# Mutating a minibinder against a Parcubacteria Nudix hydrolase domain

How do you cover a protein's greasy patches when charged side chains sit all around them? That was the problem posed by this site on a Nudix hydrolase domain-containing protein from the Parcubacteria group. Burying nonpolar surface generally helps a binder, but polar groups that lose their water need new partners.

Target sequence: MKYEYLKFKNDMKKTKKTIGLIIIFKDKEKCFTAALQMRGGFNTEKNKPETYKNASQLTVHGGINKKENEIEALLRETKEELGAKFAKIIELNKNKLIEVNRIKNDKISVVNFGLILTKIDLDKIKINKQTGGSLRLISKNEIRNIRELKPSEKTNGIADKNEIVMFSDDIEAVKLAFEKLTK

Starting binder, 69 residues: EIPLGGYQDDIEELDRENGRELVRFFRGLAAAARRGEISREDARRRLADFEAEFNRLSPRTRRRVLREI

Co-folded model of the target and the binder:
Amino acid sequence: MKYEYLKFKNDMKKTKKTIGLIIIFKDKEKCFTAALQMRGGFNTEKNKPETYKNASQLTVHGGINKKENEIEALLRETKEELGAKFAKIIELNKNKLIEVNRIKNDKISVVNFGLILTKIDLDKIKINKQTGGSLRLISKNEIRNIRELKPSEKTNGIADKNEIVMFSDDIEAVKLAFEKLTK
Amino acid sequence: EIPLGGYQDDIEELDRENGRELVRFFRGLAAAARRGEISREDARRRLADFEAEFNRLSPRTRRRVLREI
């Protein structure tokens, strides 16, 4: 009985812990470029239509499960979203991950990591196609053209595929990743 | 304050998880009280904790919890 009550108090944690990943690569023209995800039309993790279709988000995002550390969660989410071959590349390079930023409020705790990879490494990405998601490549010079997606926009709002739209915290994380990884 | 619109799904998931935990907690509390395994003072304290966490849930999740308890 007392064990169940203590478990309840522990299980009612107020904060969901999450991780994010920003992959930067240097293309053949030596421009630093972020490889981010563009949201598809269906959320396979939640088995429902995706909110903010066509909005861009970080390369990987997901929750940290009980009994996982941050890196374990990052590798699991990378495997789920981008395939086992790419997750192996991240694992082999885990000592090169940097912490880009860490955001916390009453409900969400986020740690975002950054990593520089090669274009050949990115060829191993296999996006989970259940959602119709895709990669969005954003060069360092294009960051200033990103439109901020405001919370007041429609829940199922459809961003123009040709317009780069992101939430402000993702924009800031991408800017910091470029700053920290590409002097 | 940084807007967290990209985390709306995570916030909703946390809300649903907490709702499920509250249902389990209430059912366990009711069963323990029926068996006489907790004092009236303990039951009161635990019910107050339930109420505090219930009031933090979204309206939709609060309705679901009420249906299940």

All structures here were computed, and every verdict came from prediction rather than from a measured affinity. Each round applied its mutations to the best design so far, called the reference, and was compared with it.

## Round 1: leucine 14 to phenylalanine, glutamate 53 to glutamine

With Phe14 and Gln53, the binder was predicted to grip the target about as well as before. In helix 1, Leu14 had rested against target Thr15, while Glu53 in helix 2 had lain against target Met12. The mutant could not be placed reliably, so contacts offered no explanation. The starting design remained the reference.

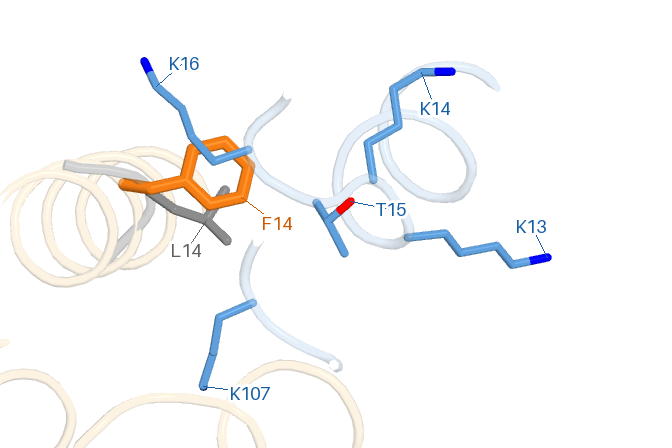
Leucine 14 to phenylalanine near target Thr15, Lys16 and Lys107, with the old side chain gray, the new one orange and target residues blue. In every panel, a dashed line is a polar contact in that particular model; only those that persist from model to model count as bonds in the text.

## Round 2: proline 3 to glutamate, arginine 46 to tyrosine

As a result of these mutations, predicted affinity increased. Glu3, in the N-terminal loop, met target Pro151, whereas the proline had only grazed target Ser168 and Asp169. In helix 2, Tyr46 kept the arginine's contact with target Tyr5 and added target Met1, which binder Phe25 and Leu29 now reached too. An aromatic ring plausibly suited that nonpolar patch, though either mutation could have helped. Both were carried forward.

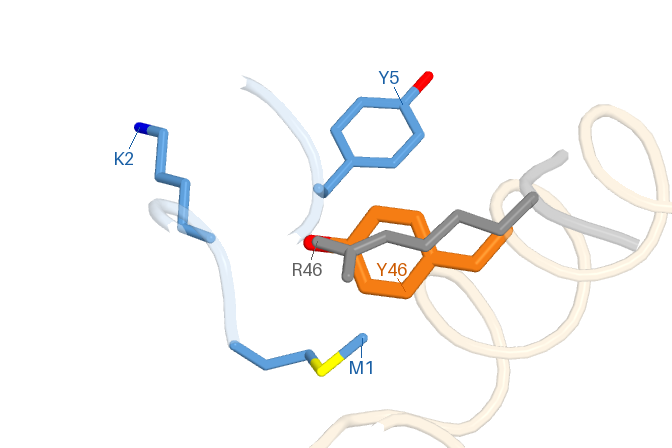
Arginine 46 to tyrosine, with target Met1, Lys2 and Tyr5.

## Round 3: isoleucine 2 to lysine, phenylalanine 25 to valine

In terms of binding the target, Lys2 and Val25 presumably made the binder inferior to the reference. Ile2 had touched target Ile103 and hydrogen-bonded through its backbone to target Asn105. Phe25, in helix 1, had covered target Met1, Tyr5 and Phe8. Valine was probably too short for that span, but the mutant's pose was too uncertain to tell. Neither mutation was kept.

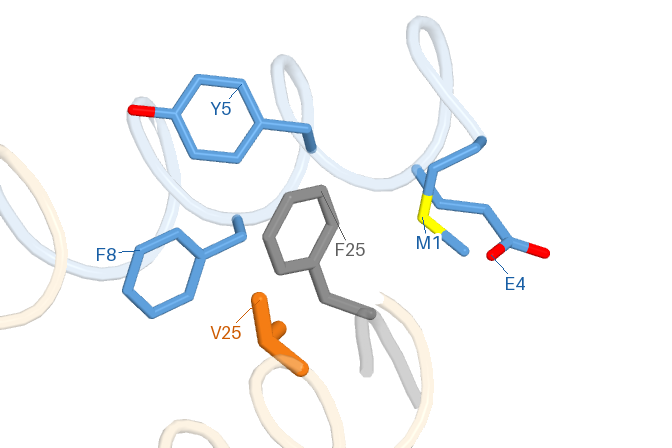
Phenylalanine 25 to valine, with target Met1, Glu4, Tyr5 and Phe8.

## Round 4: tyrosine 7 to isoleucine, arginine 56 to glutamate

With this pair, the modelled grip was worse. Tyr7, in the N-terminal loop, had nestled among target Thr18, His61, Ile108 and Val110, and isoleucine offered less reach and no polar tip. Glu56 removed a positive charge in helix 2 near target Lys14, which should have been welcome. No trustworthy pose emerged to settle the cause, and the reference stood.

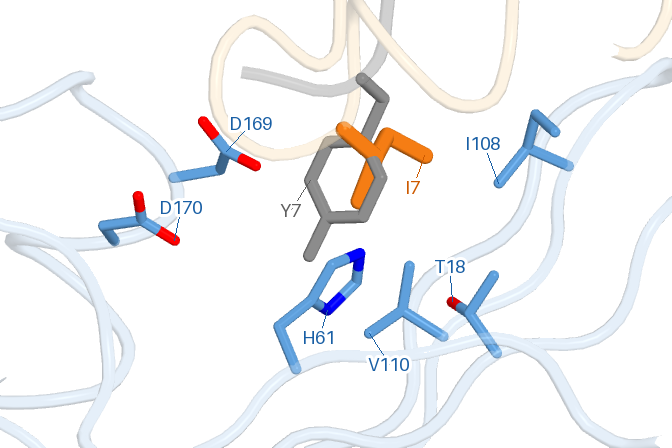
Tyrosine 7 to isoleucine, with target Thr18, His61, Ile108, Val110, Asp169 and Asp170.

## Round 5: glutamate 21 to glutamine, tyrosine 46 to leucine

After these mutations, predicted affinity held. Glu21 in helix 1 had sat against target Asp11, acid beside acid, whereas neutral Gln21 lay against target Phe8 and Met12. Leu46 kept target Tyr5 but lost target Met1. A gain and a loss may have cancelled, or neither mattered much. The reference was unchanged.

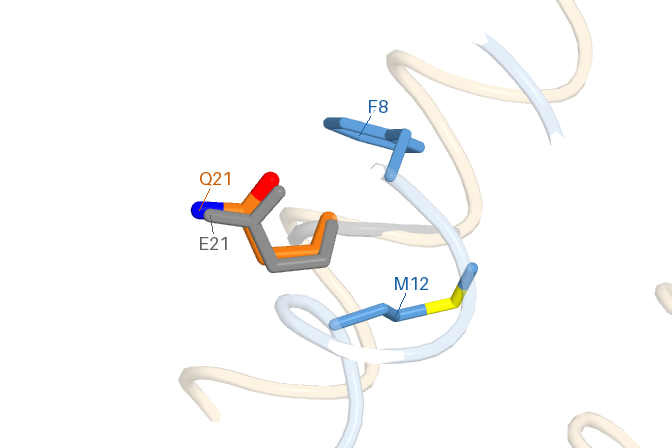
Glutamate 21 to glutamine near target Phe8 and Met12, with the old binder laid onto the new pose.

## Round 6: tyrosine 7 to arginine, asparagine 18 to glutamine

For binding the target, Arg7 and Gln18 presumably made the design superior to the reference. Arg7 kept the tyrosine's packing partners, added hydrogen bonds to target Thr18, Asn112 and the Ile19 backbone, and formed a salt bridge with target Asp170. This pocket seemed to suit a long stem with a charged, hydrogen-donating tip.

In helix 1, Gln18 stayed against target Met12 and hydrogen-bonded to its backbone, where the asparagine had used that of target Lys13. The backbones of binder Gly5 and Gly6 also bonded to target Asp169. Both mutations were kept, with their shares of the gain unresolved.

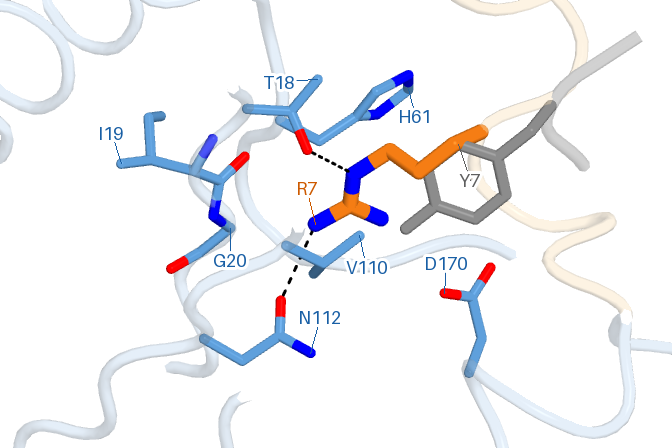
Tyrosine 7 to arginine, with target Thr18, Ile19, His61, Asn112 and Asp170.

## Round 7: glutamate 21 to alanine, leucine 29 to phenylalanine

With Ala21 and Phe29, the binder was predicted to grip far better, and it became the reference. Ala21 touched target Asp11 without the glutamate's repulsion, and binder Arg24 formed a salt bridge with that aspartate. Further along helix 1, Phe29 only brushed target Met1, which the leucine had contacted properly. Charge relief was a plausible contributor, but round 5 had removed the same charge without a net gain, so small size may also have mattered.

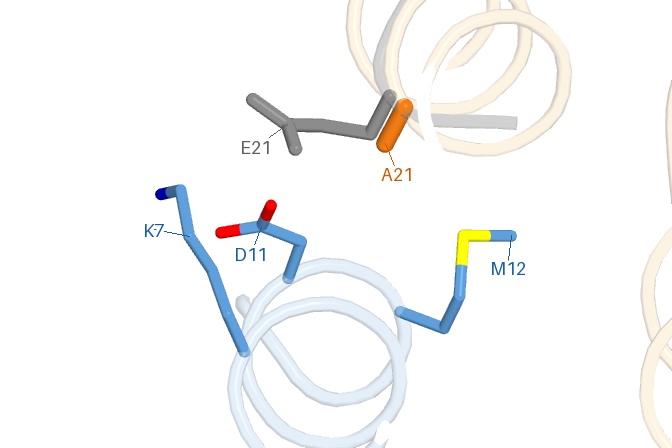
Glutamate 21 to alanine, with target Lys7, Asp11 and Met12.

## Round 8: glutamate 1 to valine, glutamine 18 to valine

As a result of the two valines, predicted affinity fell sharply, and both were discarded. Val1 removed an acid near target Asp106 but found no lasting partner. Val18 still touched target Met12, yet its side chain could not hydrogen-bond to the backbone there, and binder Ala21 and Leu22 lost contacts too. Valine's poor fit to helices may have compounded the loss.

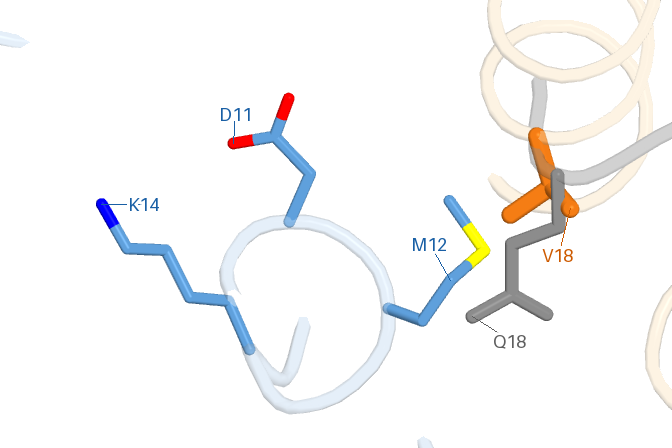
Glutamine 18 to valine, with target Asp11, Met12 and Lys14.

## Round 9: glycine 28 to alanine, glutamate 53 to aspartate

In binding terms, Ala28 and Asp53 presumably left the design on par with the reference. The added methyl in helix 1 reached target Met1 and Glu4, where glycine had only skimmed Met1. The shorter Asp53 retained target Phe8 and Met12. Extra contact at this edge apparently bought little, and neither mutation was adopted.

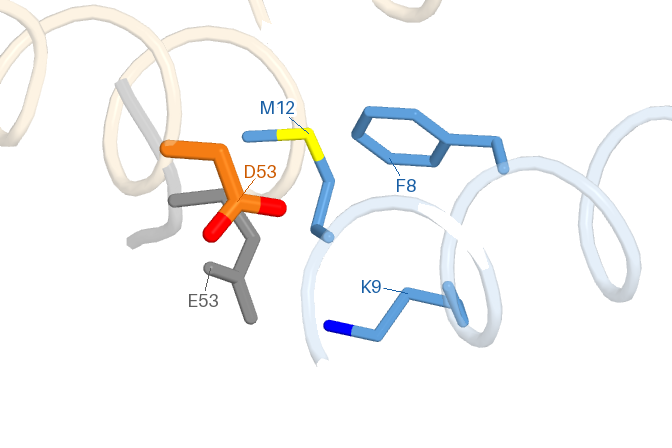
Glutamate 53 to aspartate, with target Phe8, Lys9 and Met12.

## Round 10: glutamate 1 to asparagine, isoleucine 2 to leucine

With Asn1 and Leu2, the predicted grip was about the same, so the reference stayed. Asn1 shed the repulsion from target Asp106 without finding a partner. Leu2 only grazed target Asn105, losing the isoleucine's backbone hydrogen bond. The binder's tip seemed forgiving, which made Val18 the likelier cause of the drop in round 8.

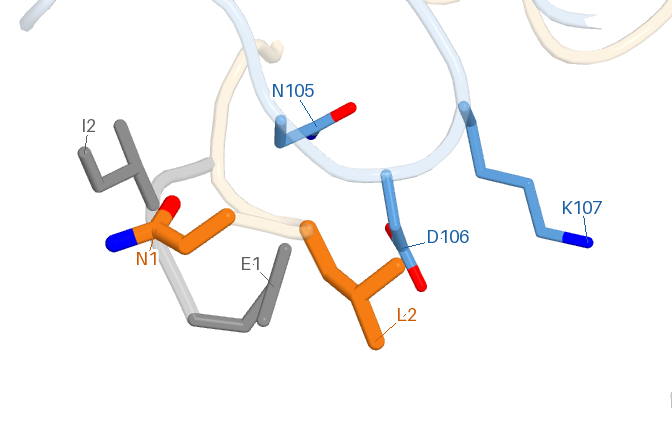
Isoleucine 2 to leucine and glutamate 1 to asparagine near target Asn105, Asp106 and Lys107, with the old binder laid onto the new pose.

## Round 11: glycine 5 to methionine, leucine 14 to glutamate

Following these mutations, computed affinity dropped steeply, and neither was retained. Met5 kept the backbone bond to target Asp169 and added contact with target Phe167. Glu14 lay against target Lys16, whereas the leucine had met target Lys107. Binder Arg7 and Asp10 both lost packing contacts. Replacing a flexible glycine may have strained the loop, or a charge may have been unsuitable at position 14.

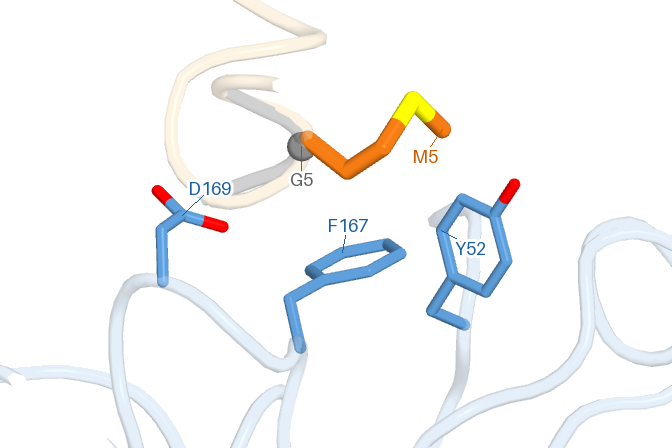
Glycine 5 to methionine, with target Tyr52, Phe167 and Asp169.

## Round 12: arginine 16 to glutamate, glutamate 53 to methionine

As a binder, the mutant with Glu16 and Met53 was presumably far inferior to the reference, which stood. Glu16, in helix 1, removed a positive charge near target Lys46 but formed no stable contact. Met53 touched target Phe8 and Met12 just as the glutamate had, while binder Leu22 lost target Met12. The contacts did not explain so large a decline.

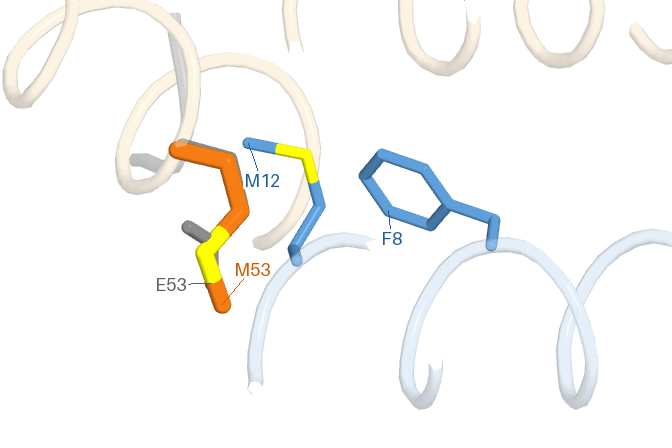
Glutamate 53 to methionine, with target Phe8 and Met12.

## Round 13: phenylalanine 29 to leucine, glutamate 51 to methionine

With Leu29 and Met51, the modelled grip hardly changed, and the reference was retained. Leu29 gave up the ring's faint touch on target Met1, and position 51 in helix 2 had no persistent partner either way. Binder Asp49 lost its salt bridge to target Lys9. Since undoing Phe29 appeared harmless, Ala21 probably drove the gain in round 7.

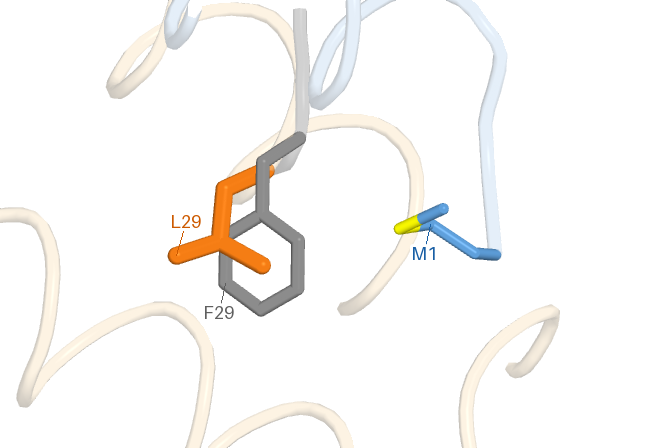
Phenylalanine 29 to leucine, with target Met1.

## Round 14: glutamate 13 to leucine, glutamate 53 to proline

As a result of Leu13 and Pro53, predicted affinity decreased greatly, and both were dropped. In helix 1, Leu13 forfeited a salt bridge to target Lys16 and merely brushed target Glu45. Pro53 still met target Phe8 and Met12, but proline lacks the backbone NH that a helix needs. Either change could have been costly, and new salt bridges from binder Asp9 and Glu12 to target Lys46 did not compensate.

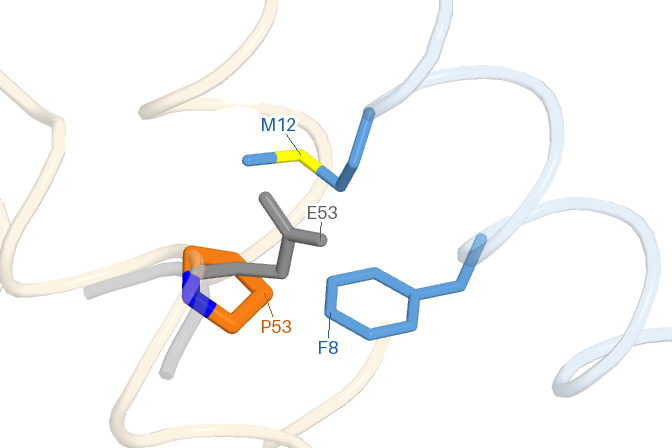
Glutamate 53 to proline, with target Phe8 and Met12.

## Round 15: leucine 14 to glutamate, phenylalanine 25 to leucine

For binding, Glu14 and Leu25 presumably left the design well below the reference, and neither was kept. Glu14 left target Lys107 and formed a salt bridge with target Lys16, but binder Glu13 lost its own bridge to that lysine. Leu25 retained target Phe8 while giving up target Met1 and Tyr5. Both mutations echoed earlier losses, though neither was tested alone.

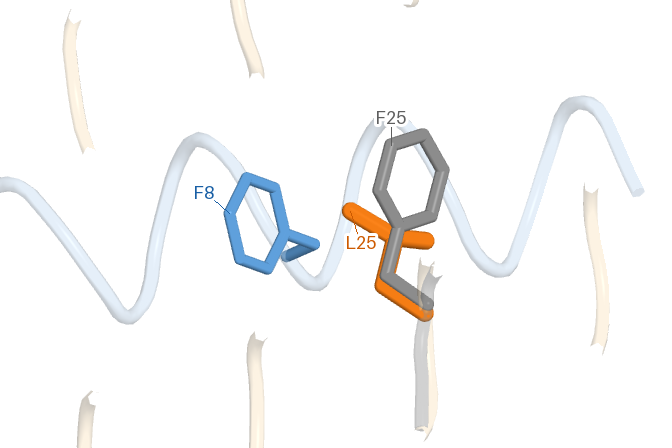
Phenylalanine 25 to leucine near target Phe8, with the old binder laid onto the new pose.

## Round 16: isoleucine 11 to threonine, leucine 22 to alanine

With these smaller residues in helix 1, the binder was predicted to grip better, and it became the reference. Thr11 kept the contact with target Ile108. Ala22 only skimmed target Phe8, where the leucine had lain against Phe8 and Met12. Less bulk may have let the helix settle differently: binder Asp10 gained a salt bridge to target Lys16, Gln18 bonded to the target Asp11 backbone, and Phe25 reached target Glu4. Binder Arg24 lost its bridge to target Asp11, so that bridge seemed dispensable.

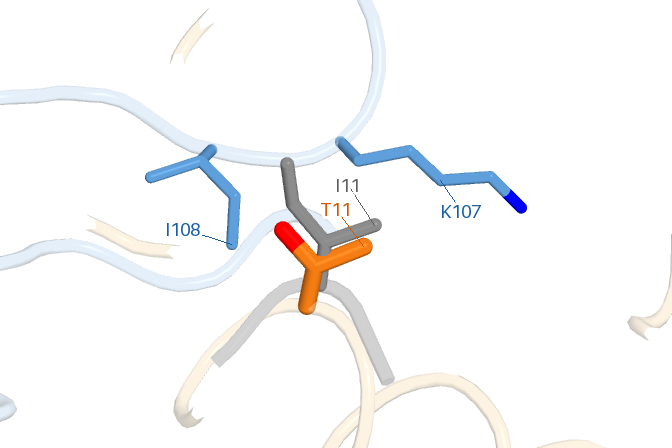
Isoleucine 11 to threonine, with target Lys107 and Ile108.

## Round 17: isoleucine 2 to leucine, arginine 7 to glutamine

Once Leu2 and Gln7 were introduced, predicted affinity decreased, so the reference stayed. Leu2 again lost the backbone bond to target Asn105. Gln7 hydrogen-bonded to target Thr18 and His61 and still touched target Ile108 and Val110, but it lost the arginine's links to target Ile19, Asn112 and Asp170. Leu2 had been tolerated in round 10, which pointed to the shorter, uncharged residue at position 7.

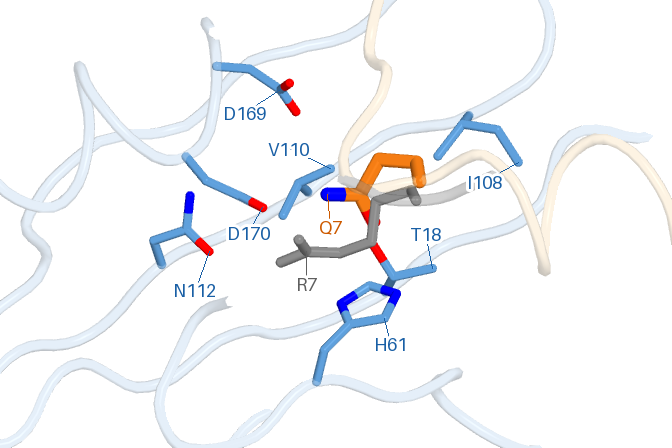
Arginine 7 to glutamine, with target Thr18, His61, Asn112 and Asp170.

## Round 18: glutamine 18 to arginine, leucine 57 to glutamine

In terms of binding the target, Arg18 and Gln57 presumably made the binder much poorer than the reference, and both were rejected. Arg18 kept its hold on target Met12 but traded a backbone hydrogen bond at target Asp11 for one at Lys14, bringing positive charge to a lysine-rich stretch. Gln57, in the loop after helix 2, still touched target Met12, now with a polar side chain. Either mismatch could have contributed.

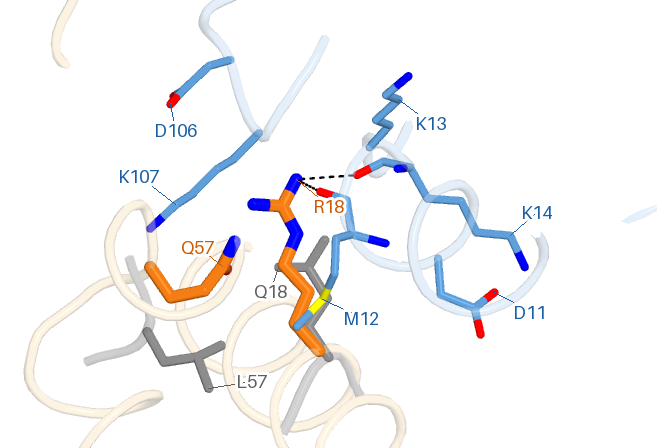
Glutamine 18 to arginine and leucine 57 to glutamine, with target Asp11, Met12, Lys13, Lys14 and Lys107.

## The best design and what this target wants

The round 16 design was the best overall, with a confidently modelled interface and far better predicted binding than the start. It carried Glu3, Arg7, Thr11, Gln18, Ala21, Ala22, Phe29 and Tyr46.

Final sequence: EIELGGRQDDTEELDREQGRAAVRFFRGFAAAARRGEISREDARRYLADFEAEFNRLSPRTRRRVLREI

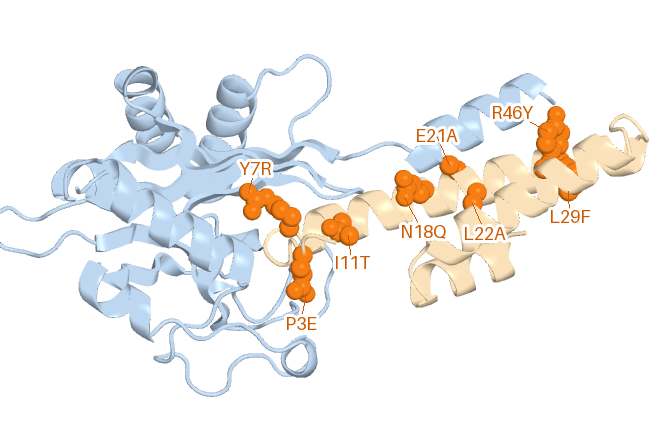
The whole final complex, with the target pale blue, the binder pale orange and side chains that differ from the start as orange spheres.

Since mutations came in pairs, preferences at single positions remained inferences. In the binder's N-terminal loop, the predictions favored arginine at position 7, long enough to pass target Ile108 and Val110 and pair with Asp170. Beside it, binder Leu4 supplied nonpolar contact, and Gly5 and Gly6 offered their backbones to target Asp169.

Along helix 1, the predictions favored acids at 10 and 13 facing target Lys16, an uncharged hydrophobic residue at 14, and glutamine at 18 to bond with the target backbone. Small residues suited 21 and, together, 11 and 22. The target's patch of Met1, Tyr5, Phe8 and Met12 was best served by a large ring at 25, supported by binder Tyr46 and Leu57.

The predictions argued against shortening 7 or 25, adding bulk at 5, placing glutamate at 14 or 21, using valine or arginine at 18, and putting methionine or proline at 53, where glutamine and aspartate had been tolerated.